Researcher: This site on the head completion nuclease mixes greasy side chains with polar groups and exposed backbone. How can a nanobody cover the first while satisfying the rest?

The target sequence is: MSKYAQGKFQLQNPQKYVGNKTPTYRSSWEYVFMQFCDNNPNILQWASEAVHINYKNPLTGKNTIYVPDFLLTYQDAHGKPHAEVVEVKPKKETTLEGAKNVRDQAAAILNMAKWEAARIWCKAHGMTFRIVTEDMIFHQGRK

The starting nanobody is: EVQLVESGGGLVQAGGSLRLSCVASGINFSRGLLAWYRQPPGNERDWVATIWGRFPFYADSVKGRFTVSRDNAKNTLYLQMNSLEPEDTATYYCWDLLNDIWGQGTLVTVSS

Backbone model:
């Protein structure tokens, strides 16, 4: 269901949200992930667009900034805390094999550079970088 | 509006201990995500430790030697540094991740 492409997310549990800006979704996939963060009791705190990661754009050669979709903490089934940086992305945009034209191929190359920089950044901060696709989002109610 | 001020740096012999403080103003400290970084002479800033809520996270190079903690009543982040080594020589900074604000730093020199 795509009843809105973007908008400001209304928090039901504002005590969990630690971002400085009102969370803004730009896709139904981001909206569903925001609902997950807001409503799931294992998600302790979360923020939207809170992390700025420097990387070199491989298409232009210029240094620039990647802003991942989410930052969150949760406890696993053993009570151990985790900190994660999350990007919500369609599965086809996670590989070059999913890119059907020059524009999609350029986006996939750019995403690979961003996400490698994000993995490095997260490791350097004791965090994990995770890409969440539509399969994960639309089956979230099961697991 | 947001300010971070580090203190407690100085000269210490190898094997010694030092406690750094970072006083924050202009933020809701109890909800903040705060971290310590260090910049060795001539090098880039390296992450040291982060505290998120009550949960600390540490770089491998300092685990077991350094302890990060917070005092919400004093709006202060601490870094207790034990078993110091010359490689720990650096300017230490605190960082507020959510506001992307850095302090001015405090110098720690560890002599052998």
């Amino acid at each position: 269901m795509s009843k809105y492409a973007q908008g400001k997310f209304q928090l039901q549990n504002p005590q969990k949200y630690v971002g400085n800006k009102t969370p803004t979704y730009r896709s139904s996939w981001e909206y569903v992930f925001m609902q997950f963060c807001d409503n799931n009791p294992n998600i302790l705190q979360w923020a939207s667009e809170a992390v700025h990661i420097n990387y070199k754009n491989p298409l232009t050669g210029k240094n620039t900034i990647y802003v991942p979709d989410f930052l969150l903490t949760y406890q696993d089934a053993h009570g151990k805390p985790h900190a994660e940086v999350v990007e919500v992305k369609p599965k086809k945009e996670t590989t070059l094999e999913g890119a059907k034209n020059v524009r999609d191929q350029a986006a996939a190359i750019l995403n690979m550079a961003k996400w490698e920089a994000a993995r490095i950044w997260c490791k350097a901060h004791g965090m994990t970088f995770r890409i969440v696709t539509e399969d994960m989002i639309f089956h979230q109610g099961r697991k | 509006e947001v300010q971070l001020v580090e203190s407690g740096g100085g000269l210490v012999q190898a094997g010694g201990s030092l406690r750094l403080s970072c006083v924050a103003s202009g933020i809701n400290f109890s909800r903040g995500l705060l971290a310590w970084y260090r910049q060795p002479p001539g090098n880039e800033r390296d992450w040291v430790a982060t505290i998120w809520g009550r949960f600390p996270f540490y770089a491998d190079s300092v685990k077991g030697r350094f302890t990060v903690s917070r005092d919400n009543a004093k709006n202060t982040l601490y870094l207790q540094m034990n078993s110091l080594e010359p490689e720990d020589t650096a300017t230490y900074y605190c960082w507020d991740l959510l506001n992307d604000i850095w302090g001015q730093g405090t110098l720690v020199t560890v002599s052998s």

Modeller: All structures and outcomes here are computed, so any change in binding is a prediction rather than a measurement. Each design is compared with the template, the best design so far. Numbering runs sequentially along each chain, not by an antibody scheme.

Researcher: What does T50R do in CDR2?

Modeller: It gives a far better predicted binder and becomes the template. Thr50 makes no lasting contact, whereas Arg50 hydrogen-bonds to the backbone of target His125 and Gly126, at a helix end. Free carbonyls there plausibly suit a long, positively charged donor. Binder Trp52 also trades target Gln45 and Leu72 for Met127.

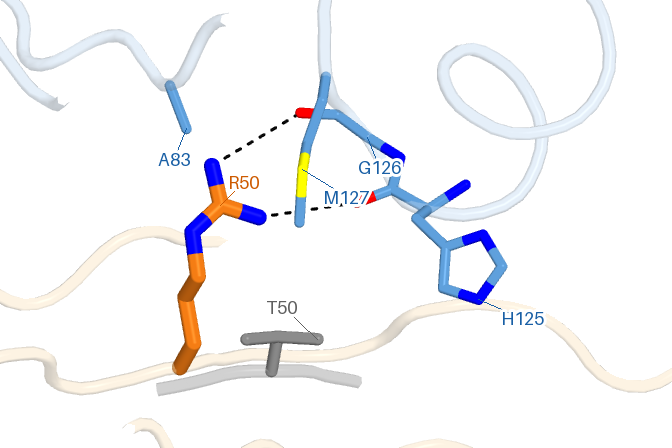
T50R, with the old side chain gray, the new one orange, and target Ala83, His125, Gly126 and Met127 blue. Only one of the repeated predictions is pictured each time, with dashes for its possible hydrogen bonds; a bond that most other predictions lack is treated as absent in the text.

Researcher: And W52I/F55L, in the same loop?

Modeller: The calculation strongly disfavors the pair. Trp52 lies against target Leu71, Thr73 and Met127; Ile52 keeps only Thr73 of these, while touching Gln45 and bonding to it through its own backbone. Leu55 retains Phe55's contact with target Leu44 and adds Gln45. Losing the broad indole probably hurts, though neither substitution is isolated.

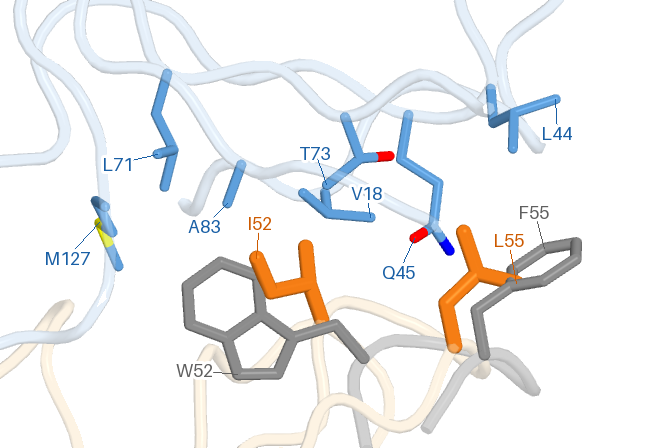
W52I/F55L beside target Leu44, Gln45, Leu71, Thr73 and Met127.

Researcher: What about L33A/W95K, spanning CDR1 and CDR3?

Modeller: That design is predicted to bind much more weakly. Leu33 meets target Val18, and Trp95 rests against target Trp121 and His125, but neither replacement holds a contact. Lost hydrophobic cover is a likely cause, although the blame cannot be divided.

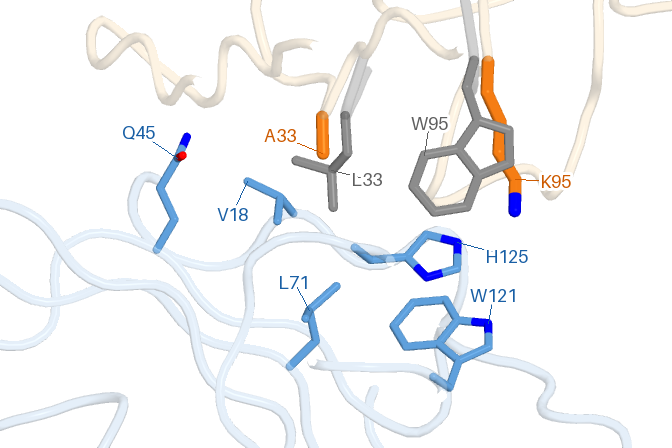
L33A/W95K with target Val18, Leu71, Trp121 and His125.

Researcher: How does F55T fare in CDR2?

Modeller: Predicted binding is essentially unchanged, so Phe55 stays. Threonine still touches target Leu44 and adds Pro81. An aromatic ring seems unnecessary here, which points toward position 52 as the trouble in W52I/F55L.

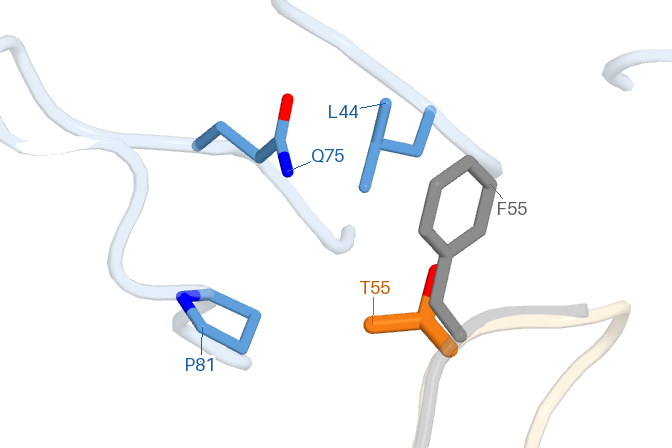
F55T near target Leu44, Gln75 and Pro81.

Researcher: And L98I in CDR3?

Modeller: The calculation is indifferent, and the template keeps leucine. Leu98 sits against target Asn20, while its isomer touches both Asn20 and Val18. Rearranging the same nonpolar bulk apparently matters little to this target loop.

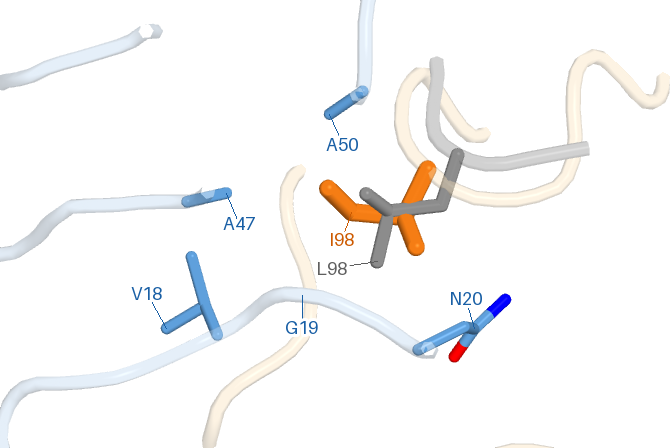
L98I alongside target Val18, Gly19 and Asn20.

Researcher: What happens with R50L, back in CDR2?

Modeller: It is a far poorer predicted binder. Leucine only grazes target His125 and Met127, and its side chain cannot replace arginine's hydrogen bonds to the His125 and Gly126 backbone. Binder Trp52 also shifts from target Met127 back to Gln45. This suggests the helix end needs a polar partner with reach.

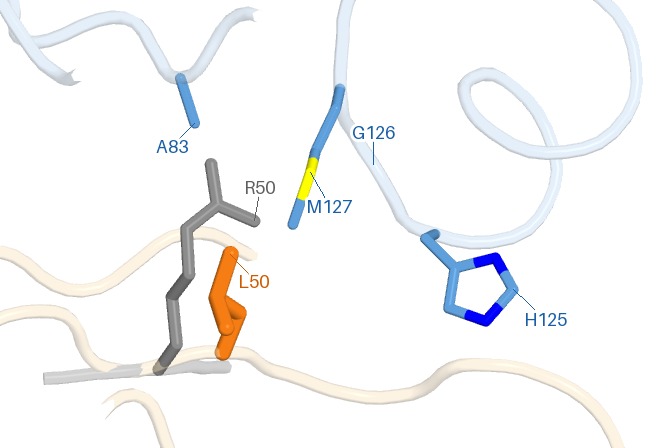
R50L facing target His125, Gly126 and Met127.

Researcher: What of F29V in CDR1?

Modeller: The design is predicted to bind more tightly, and Val29 joins Arg50 in the template. Neither phenylalanine nor valine consistently touches the target. Binder Arg31 gains a hydrogen bond to the backbone of target Tyr17, so CDR1 may settle differently, but direct contacts offer no explanation.

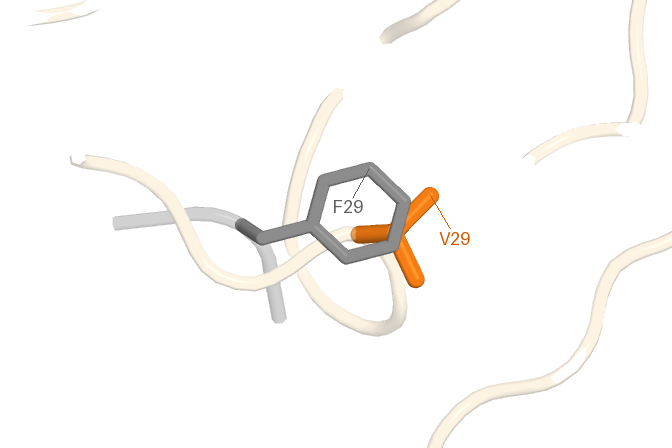
F29V, with no target residue close enough to be drawn.

Researcher: How about L98M in CDR3?

Modeller: It is disfavored by the calculation. Leu98 now touches target Val18 and bonds through its backbone to Asn20. Methionine lies along target Gly19, Asn20 and Ala50 but gives up both of those interactions, a loss its flexible chain may not repay.

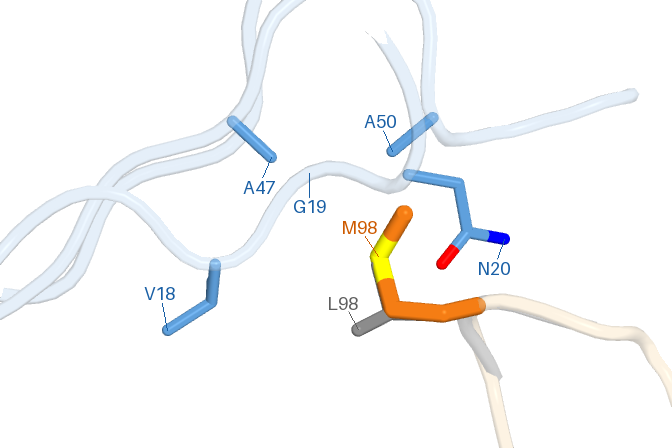
L98M among target Val18, Gly19, Asn20 and Ala50.

Researcher: And next door, L97M?

Modeller: Predicted binding is weaker. Both side chains reach target Leu71, with methionine exchanging target Ala50 for Val51. Branched leucine may fit this nonpolar patch better, though so similar a footprint explains little.

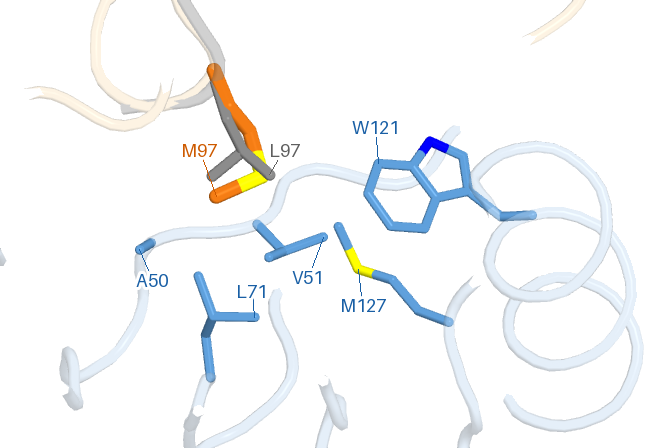
L97M with target Ala50, Val51, Leu71 and Trp121.

Researcher: What does L33F do in CDR1?

Modeller: It makes a poorer predicted binder. Leucine touches target Val18, while phenylalanine extends to Gln45 and Leu71 as well. Wider contact brings no benefit, perhaps because the ring crowds a surface that binder Trp52 also uses.

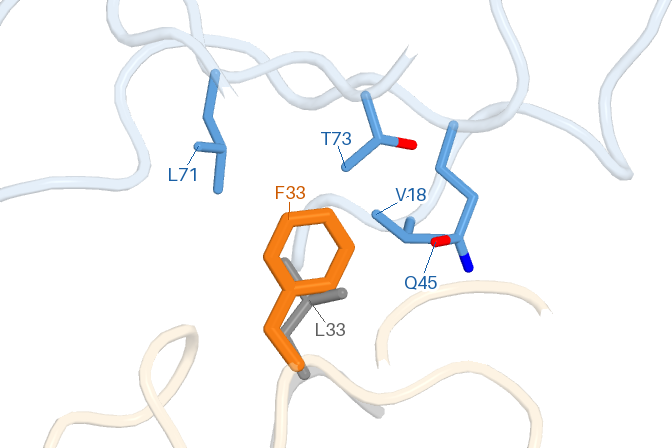
L33F beside target Val18, Gln45, Leu71 and Thr73.

Researcher: And P56T in CDR2?

Modeller: The prediction hardly moves, so Pro56 remains. Neither residue engages the target persistently, and the loop does not appear to depend on proline's rigidity.

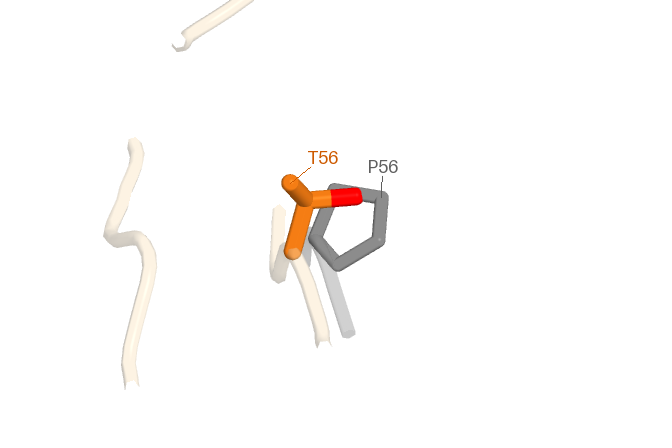
P56T, with no target residue near enough to show.

Researcher: How does R50I, also in CDR2, compare?

Modeller: The calculation heavily disfavors it, and gives no reliable placement from which to read new contacts. Isoleucine's side chain cannot donate arginine's hydrogen bonds to the backbone of target His125 and Gly126. That is a plausible cause, consistent with the results for leucine and the short threonine.

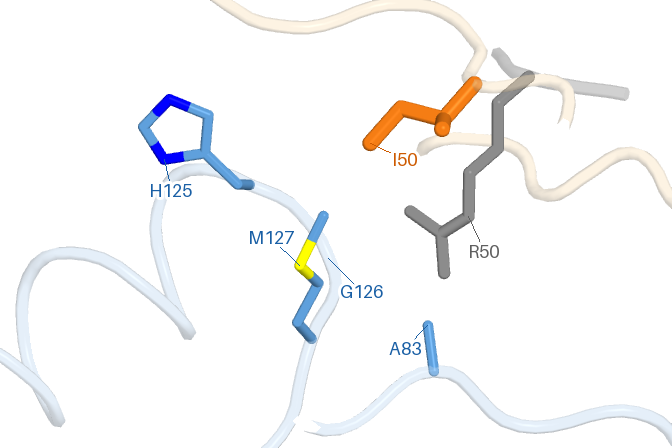
R50I with target Ala83, His125, Gly126 and Met127.

Researcher: What comes of W95H/L98Y, both in CDR3?

Modeller: Together they give a better predicted binder, which becomes the template. Leu98 touches target Val18 and bonds through its backbone to Asn20. Tyr98 instead hydrogen-bonds to the Val18 backbone and covers target Gly19, Asn20 and Ala50. Methionine covers those same residues without benefit, so tyrosine's ring and hydrogen bond may matter.

Meanwhile, His95 loses tryptophan's contacts with target Trp121 and His125, and binder Arg31 and Arg50 lose their bonds to target Tyr17 and Gly126, respectively. Binder Trp52 gains target Val18 and a backbone bond to Gln45. Neither substitution can be credited alone.

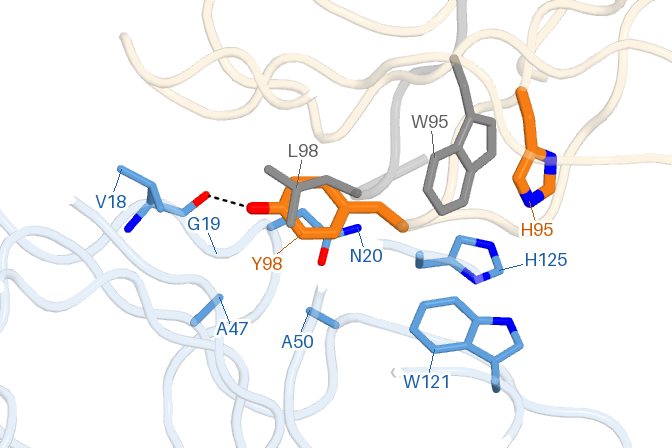
W95H/L98Y with target Val18, Gly19, Asn20, Ala50, Trp121 and His125.

Researcher: What about R31K in CDR1?

Modeller: Modelled binding stays about level, and Arg31 is retained. In this template arginine only brushes target Val18, as does lysine, so exchanging positive side chains probably disturbs little.

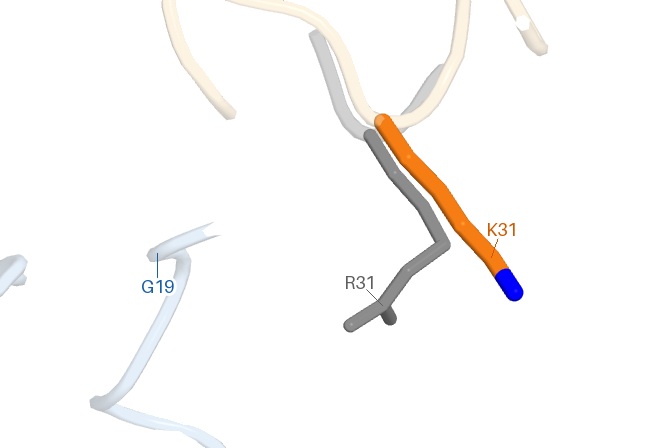
R31K near target Gly19.

Researcher: And G53D in CDR2?

Modeller: It is predicted to bind far more weakly. Glycine skims target Gln45, and aspartate makes only glancing contact with Gln15, Val18 and Gln45. Neighbouring binder Trp52 leaves target Val18, Gln45 and Trp46 for Thr73 and Met127. Adding a charged side chain may reshape the loop and displace the indole.

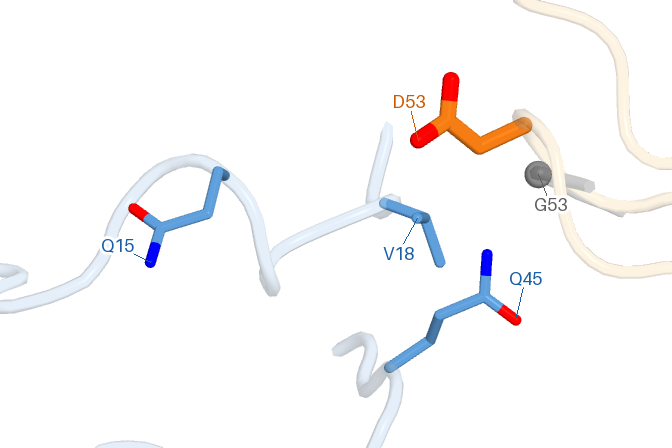
G53D beside target Gln15, Val18 and Gln45.

Researcher: Which design is best overall?

Modeller: F29V/T50R/W95H/L98Y, a far better predicted binder than the starting nanobody, with a confidently modelled interface.

Its sequence is: EVQLVESGGGLVQAGGSLRLSCVASGINVSRGLLAWYRQPPGNERDWVARIWGRFPFYADSVKGRFTVSRDNAKNTLYLQMNSLEPEDTATYYCHDLYNDIWGQGTLVTVSS

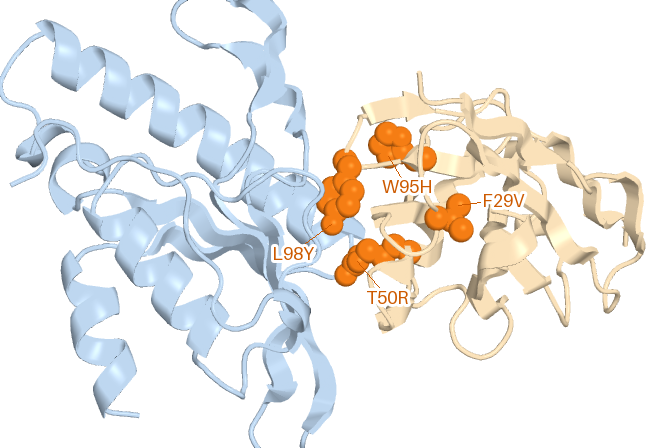
The final complex, with the target pale blue, the binder pale orange and the F29V/T50R/W95H/L98Y side chains as orange spheres.

Researcher: So what does this target want from a binder?

Modeller: The predictions favor arginine at binder position 50, donating to the backbone around target His125, and a broad tryptophan at 52 across the strands bearing target Gln45 and Leu71, followed by glycine at 53. They prefer leucines at binder positions 33 and 97, valine at 29, and Tyr98, paired with His95, against the target's Val18 loop. Framework Tyr37 and Trp47 meet target His125, and binder Phe57 covers target Pro81 to Ala83, though no substitution tests them.

Binder positions 31, 55 and 56 tolerate the single substitutions tried. The calculation disfavors aliphatic side chains at 50, aspartate at 53, phenylalanine at 33 and methionine at 97 or 98, along with the pairs W52I/F55L and L33A/W95K.